Client: My target is an AraC effector-binding domain-containing protein from an unclassified Treponema, possibly just one domain of it. The site is a helix and its neighboring loops.

Target sequence: MKPFEISEAEFPEETVLSIRTKDSLGAIGKHIGGLFAMAASKGLKPAGPVFAVYYEKPVNPSSVDYSIYLPVEGNAEELDKHEDFGGEHCLKLRVKGSYSRFTEAYAALEAEFAKRKLEMAGPPREVYVRGPIFGFLTFIPTMITDIYFPIKG

Starting binder, a 92-residue minibinder: NSVQNFSPEEHQFLLSQLKQMYDMLSIVYDAVVEKGGDPELLKKAKDLLDRLKDAIRRAKAGDPIDLDEAESLVSSLSSILMEIIEEGARNN

Predicted structure:
């Protein structure tokens, strides 16, 4: 049995390449590939794990409003700064293993927000620390996803 | 041996994941080819991409999925593509 560990954390401020879309969740790999392709084309170095922001609950997984982000560094003139991202104070929860545990993880974060009487500053963020994103179809037990709930200050 | 007994549902899920990884890696490969990179790395990446495509074809035909093979192909291909991207960034 591995209970969820919830901690306070600041979401790092990062320069990012981004794609905003309303698309199926099944297309996320294509969009991630697009971000790395964009980095390659611009001569930018990927500087951290891909993360996603979901603007709506995925009631219809065929059409979900979300953004995908790739942190980058490189020549300043080629950096995309349309959305400076991060800097908010958050509750953070690390999920080890498959995405099947995400429902429980979100419920745990929601319960902790209610317990502490906190309000959300914006939508949740999923950071794909280790997973099938750009490189590794290992075993599902080795996947690591950090979920951040931003706290209204 | 890494070949495991997968239910039909597990087989289809893994096949779906492999196809998504192939599509993602193909998009990146096409971009690094267009940008131009180390020809030896590009050749290795193409060979691995073709082998991944073949593994997917075998899985579509009903052959058992070899997770160690799939992991090795995806991992190696991803590492080479990242190396090409990072080398390109250093040279710009």
């Amino acid at each position: 049995m591995k209970p969820f560990e919830i901690s306070e954390a600041e979401f790092p401020e990062e320069t990012v390449l981004s794609i905003r879309t309303k698309d199926s969740l099944g297309a996320i790999g294509k969009h991630i590939g697009g971000l790395f392709a964009m980095a390659a084309s611009k001569g930018l170095k990927p500087a951290g794990p891909v993360f996603a922001v979901y603007y709506e609950k995925p009631v219809n997984p065929s059409s979900v409003d979300y953004s995908i982000y790739l942190p980058v560094e490189g020549n300043a003139e080629e950096l995309d700064k349309h959305e400076d991202f991060g800097g908010e104070h958050c509750l953070k929860l690390r999920v080890k293993g498959s995405y099947s545990r995400f429902t429980e993880a979100y419920a745990a974060l929601e319960a902790e927000f209610a317990k502490r009487k906190l309000e959300m500053a914006g939508p949740p963020r999923e950071v794909y620390v280790r997973g099938p994103i750009f490189g590794f179809l290992t075993f599902i037990p080795t996947m690591i996803t950090d979920i951040y709930f931003p706290i209204k200050g | 041996n890494s070949v495991q007994n997968f239910s039909p549902e597990e087989h289809q899920f893994l096949l779906s994941q492999l196809k998504q990884m192939y599509d993602m890696l193909s998009i990146v490969y096409d971009a690094v080819v267009e940008k131009g990179g180390d020809p030896e790395l590009l050749k290795k990446a193409k060979d691995l991409l073709d082998r991944l495509k073949d593994a997917i074809r075998r899985a579509k035909a009903g052959d058992p999925i070899d997770l160690d093979e799939a992991e090795s192909l995806v991992s190696s291909l991803s590492s080479i593509l990242m190396e090409i991207i990072e080398e390109g960034a250093r040279n710009n």

Consultant: Binder helix 1 lies against target G29, G33 and F134, while helix 3 reaches target F36, A40 and P46. All structures and effects I describe are computed predictions, and real binding may differ.

Client: How does binding shift, if at all, with L81Y, M82K and A89K?

Consultant: It is predicted to fall sharply, with no reliable pose. In helix 3, M82 touches target F36, P46 and F134, and A89 touches target L44 and K45. Lysines may suit neither that hydrophobic patch nor the nearby positive charge.

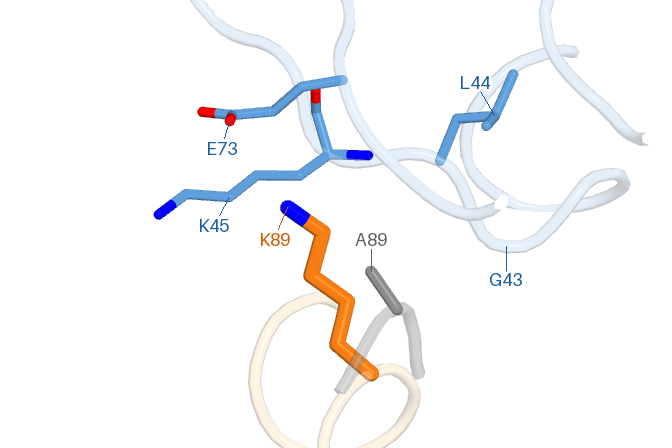
A89K, overlaid on the earlier pose near target L44 and K45, with the old side chain gray, the new orange and target residues blue. Here and below, any dashes link polar atoms that lie close in one sampled model; the text follows the consensus of the predictions, so the two can differ.

Client: Could M24I, I27V, A70M and V74D weaken the interaction?

Consultant: Unlikely; they should strengthen it, and this becomes the running best. The pose shifts, with I24 and V27 against the target helix around G33. Glycines leave shallow surfaces that plausibly suit compact side chains. In helix 3, D74 trades valine's contact with target G135 for a hydrogen bond to the target F136 backbone, and M70 grazes target L137. No change can be credited alone.

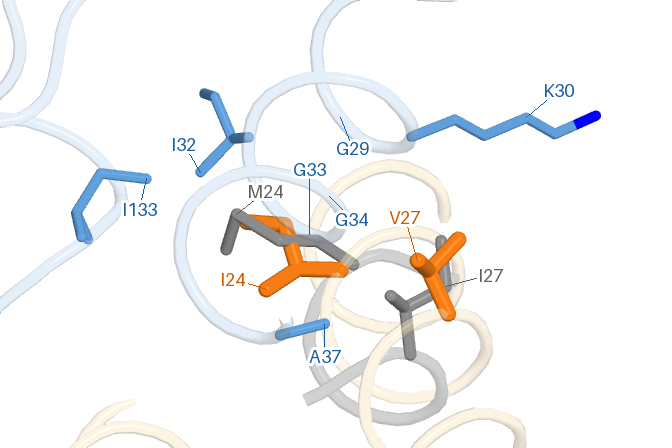
M24I and I27V beside target G29, K30, I32 and G33.

Client: What do Q17N, M70A and D74V do to affinity?

Consultant: They lower predicted affinity greatly. All three positions lose their target contacts and the pose moves. Valine's side chain cannot make the hydrogen bond D74 makes, which may contribute.

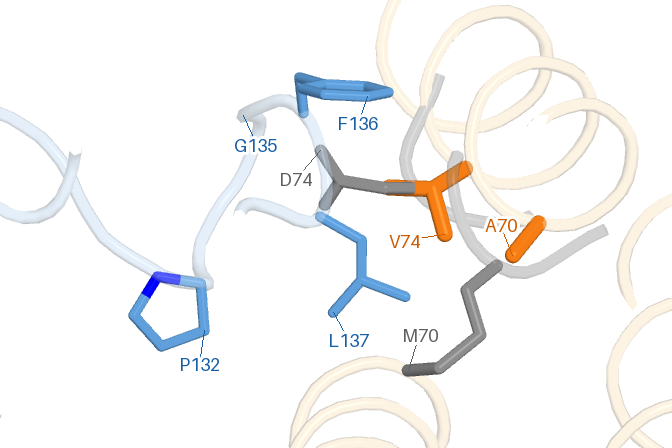
D74V and M70A near target G135, F136 and L137.

Client: Do L67Y, M70K, D74H and N92T damage the interface?

Consultant: No, binding likely holds, and the running best stays. H74 meets target P132 instead of bonding to F136, K70 has no steady contact, and Y67 reaches target F139. The D74 bond seems replaceable in this combination.

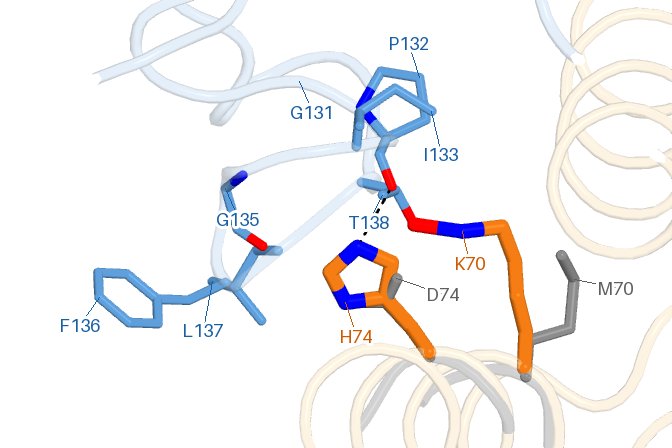
D74H and M70K near target P132, F136 and L137.

Client: Is the variant with Q17S, D23K, M70L and G88L a downgrade?

Consultant: Yes, a large predicted downgrade, although S17 gains a hydrogen bond to target T138. In helix 1, D23 lies against target G29 and K30, whereas K23 keeps only G29. Like charges may be repelling.

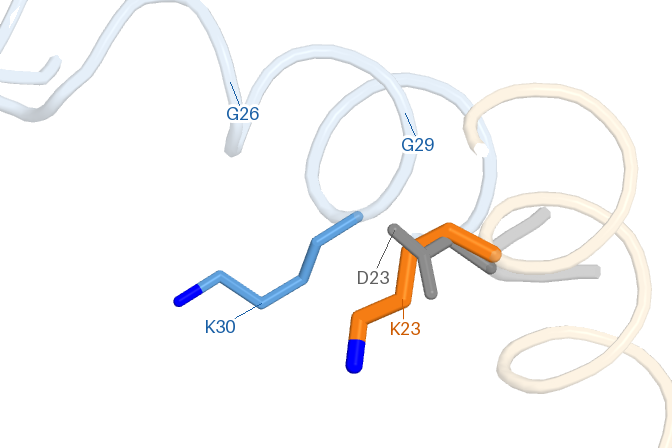
D23K beside target G29 and K30.

Client: Is binding diminished with Q17M, V28Q and L67Q?

Consultant: Yes, severely in the prediction, which finds no dependable pose. V28, in helix 1, fits against target G33 and F36, where a longer, polar glutamine may sit badly.

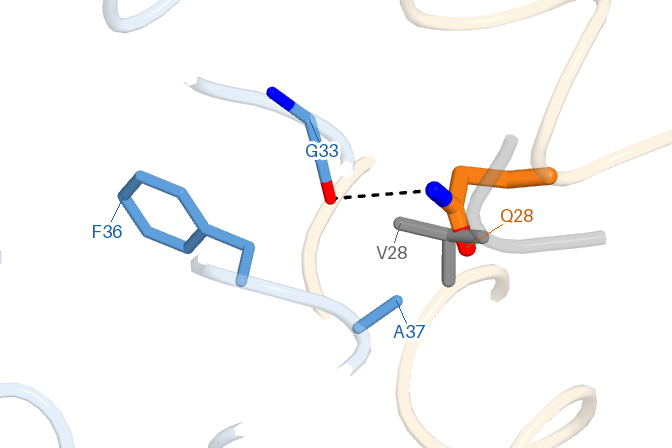
V28Q beside target G33, F36 and A37.

Client: Which way does binding shift with D23E, S78V and I84R?

Consultant: Far downward, by prediction. E23 keeps aspartate's charge and contacts. V78, however, gives up serine's hydrogen bond to the target I133 backbone and its contact with F134, while V28 loses target F36. Disturbed packing is a possible cause.

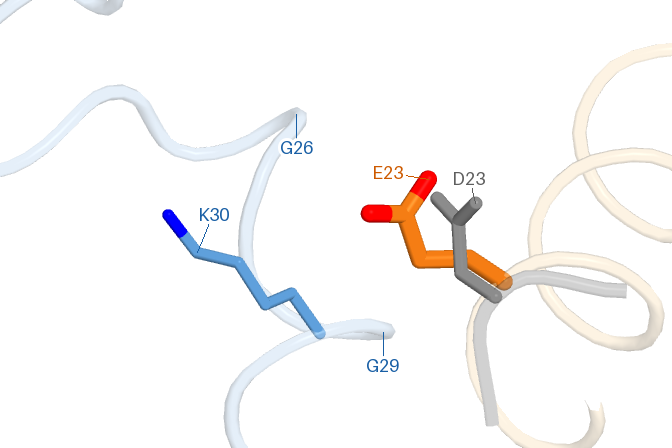
D23E beside target G29 and K30.

Client: Could Q17K, I24Y and A89S weaken the interaction?

Consultant: Yes, they likely weaken it greatly, and no convincing pose emerges. I24 nestles against target G29, I32 and G33, probably leaving little room for a tyrosine ring.

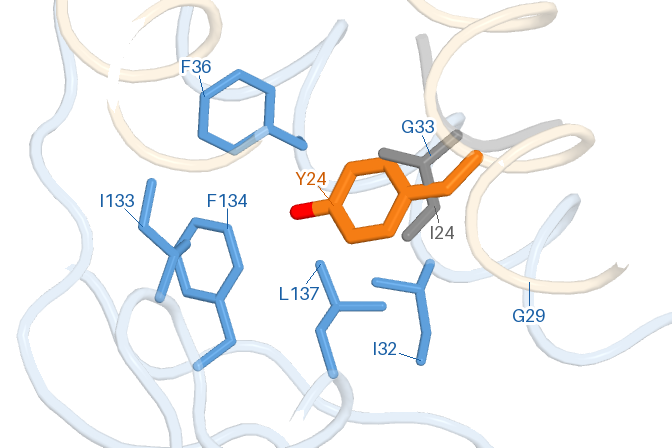
I24Y against target G29, I32 and G33.

Client: What do K35R, M82I and I85D do to affinity?

Consultant: They lower modelled affinity steeply, and the pose shifts. I85 covers target F36, A40 and P46, whereas D85 only skims that region. A charge on this hydrophobic patch is probably costly. R35 also loses lysine's hydrogen bond to the target S41 backbone.

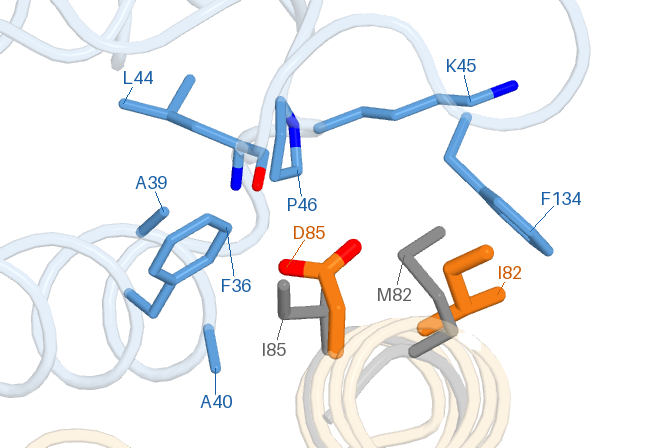
I85D and M82I near target F36, A40, P46 and F134.

Client: Would L14A, M70I and L77I damage the interface?

Consultant: No, binding likely holds, so the running best stands. A14 still touches target F139, I70 joins it, and I77 loses only a faint contact with target P132. These positions appear to tolerate modest hydrophobic swaps.

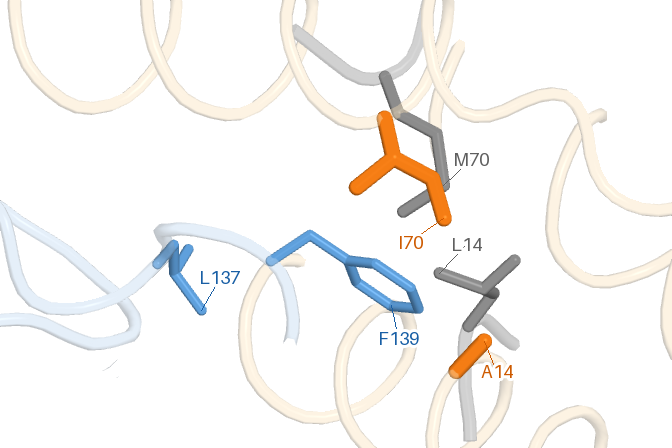
M70I and L14A near target L137 and F139.

Client: Should F13Q, D74Q and M82Y be considered a downgrade?

Consultant: No, the prediction is a lateral move. Q74 hydrogen-bonds to the backbone of target T138 instead of F136, perhaps an even trade. Q13 touches the target more lightly than phenylalanine, and Y82 only brushes target F134.

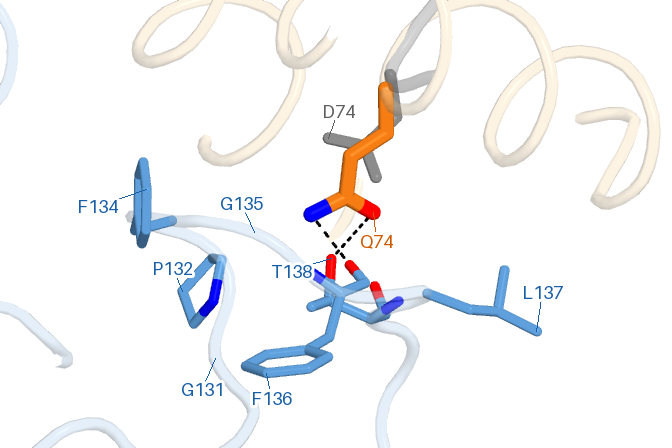
D74Q near target F136, L137 and T138.

Client: Is binding diminished with Q17N, V27L, V28G and A89E?

Consultant: Yes, predicted binding drops heavily, without a credible pose. Glycine removes the side chain facing target G33 and F36 and may loosen helix 1, while L27 could crowd target K30 and G33.

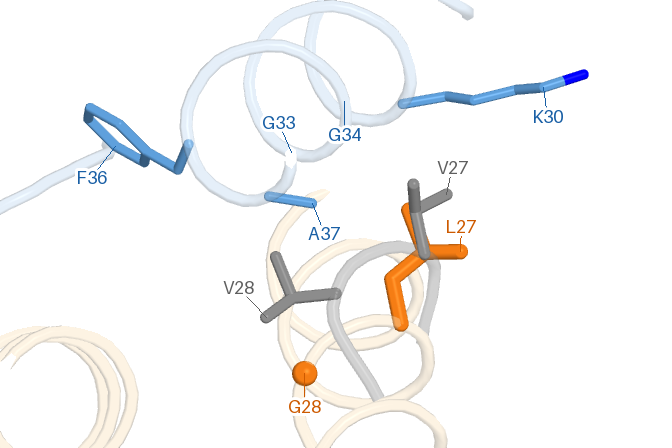
V27L and V28G beside target K30, G33 and F36.

Client: How does binding shift with Q17H, M70Y, D74N and S78A?

Consultant: It isn't expected to shift meaningfully. N74 finds another backbone partner in target G135. A78 loses serine's contacts, so those seem dispensable here; the earlier loss with V78 could reflect its bulk or the accompanying changes.

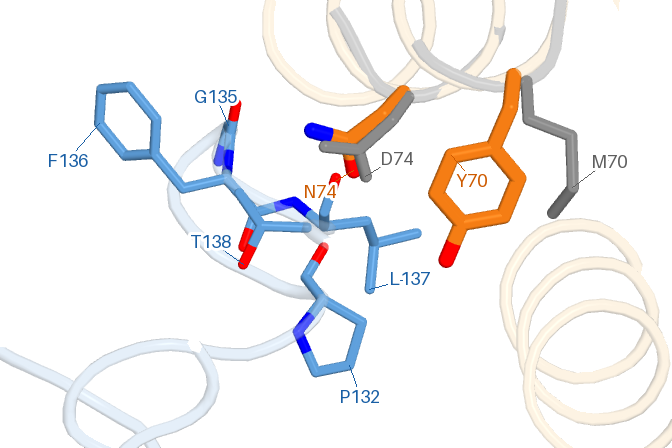
D74N and M70Y near target G135, F136 and T138.

Client: Could L14G, V28M, M70L and N92Y weaken the interaction?

Consultant: Yes, they likely weaken it. M28 touches target F36 and A37 but leaves G33, and the pose shifts, perhaps to accommodate its length. G14 loosens its hold on target F139, and Y92, in the tail, loses a hydrogen bond to the target S41 backbone.

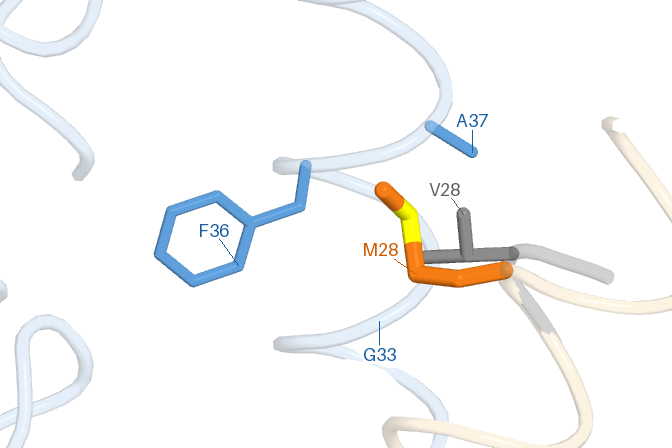
V28M beside target G33, F36 and A37.

Client: What do I24L, L77W and G88F do to affinity?

Consultant: They cut predicted affinity drastically, leaving no trustworthy pose. Leucine branches differently from isoleucine and may fit target G29 and G33 poorly. Equally, the new rings in helix 3 may crowd target P132 and A40.

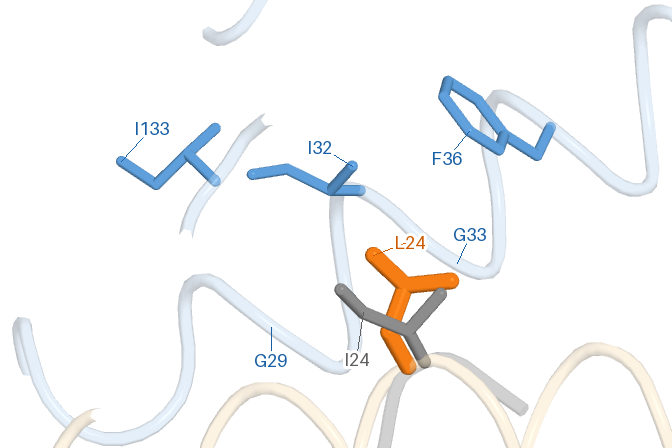
I24L against target G29, I32 and G33.

Client: Do Q20N, E71K and I85M damage the interface?

Consultant: No, they likely benefit binding, and this is now the running best. M85 covers target F36, A40 and P46 as isoleucine does, perhaps adapting more flexibly. N20, in helix 1, settles against target G29, which glutamine only grazes, and K71 makes no steady contact. In the shifted pose, D74 forms a salt bridge with target R130. The changes' separate shares are unknown.

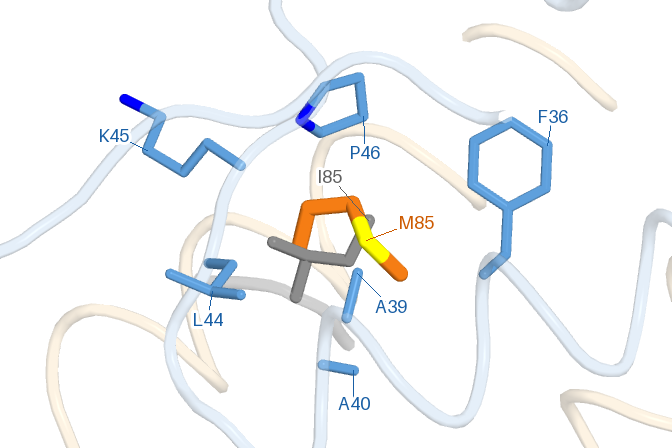
I85M against target F36, A40 and P46.

Client: Is the variant with I24N, M70V and L81V a downgrade?

Consultant: Yes, a major one in the model. N24 hydrogen-bonds to the target I133 backbone but leaves G29 and I32, and D74 loses target R130. The new bond may not repay the lost hydrophobic fit.

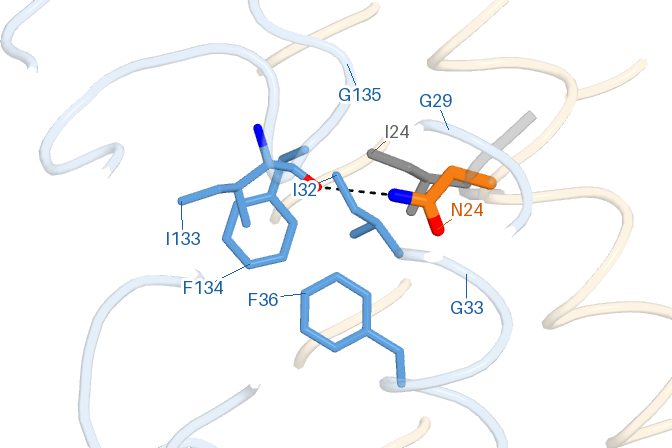
I24N near target G29, I32, G33 and I133.

Client: Is binding diminished with L14Y, V28A, L77I and L81F?

Consultant: Yes, it is expected to be greatly diminished. Y14 gains target F139 and a backbone hydrogen bond to I140, but A28 no longer reaches target G33, F81 moves from target F136 to F36, and the D74 salt bridge disappears. Gains at the edge apparently cannot offset these losses.

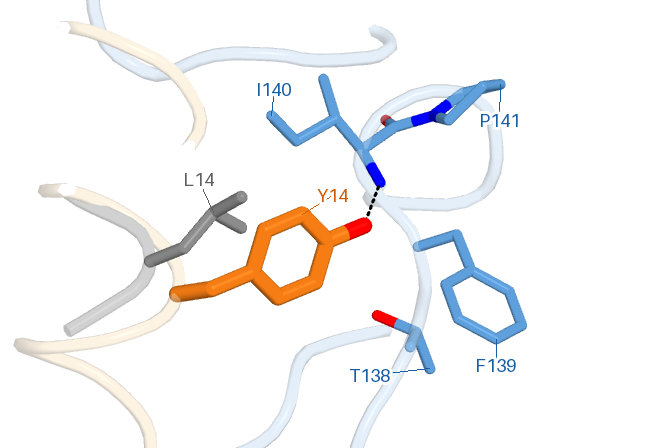
L14Y near target F139 and I140.

Client: Which design is best overall, and what does this target want?

Consultant: The best carries Q20N, M24I, I27V, A70M, E71K, V74D and I85M. It is predicted to bind far better than the start, with a confidently modelled interface.

Final binder: NSVQNFSPEEHQFLLSQLKNMYDILSVVYDAVVEKGGDPELLKKAKDLLDRLKDAIRRAKAGDPIDLDEMKSLDSSLSSILMEIMEEGARNN

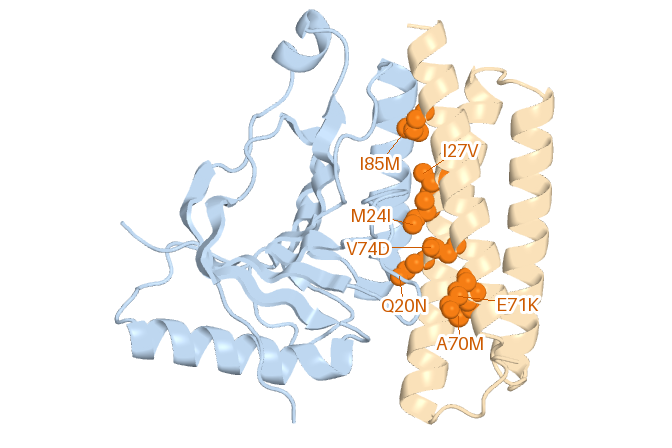
The final complex, target pale blue and binder pale orange, with side chains that differ from the start as orange spheres.

Consultant: Changes always come in groups, so these lessons are inferences. The predictions favor compact, branched hydrophobic residues in helix 1, namely I24, V27 and V28, against the target stretch from G29 to G33, with D23 beside target K30.

In helix 3, they favor hydrophobic M85 over target F36, A40 and P46, with L81 and M82 at target F136 and F134. Position 78 seems best kept small and position 74 polar, with aspartate able to pair with target R130. Position 70 is permissive.

The predictions argue against rings or polar groups at 24, replacing V28, lysine at 23 or 82, a negative charge at 85, and bulk at 88.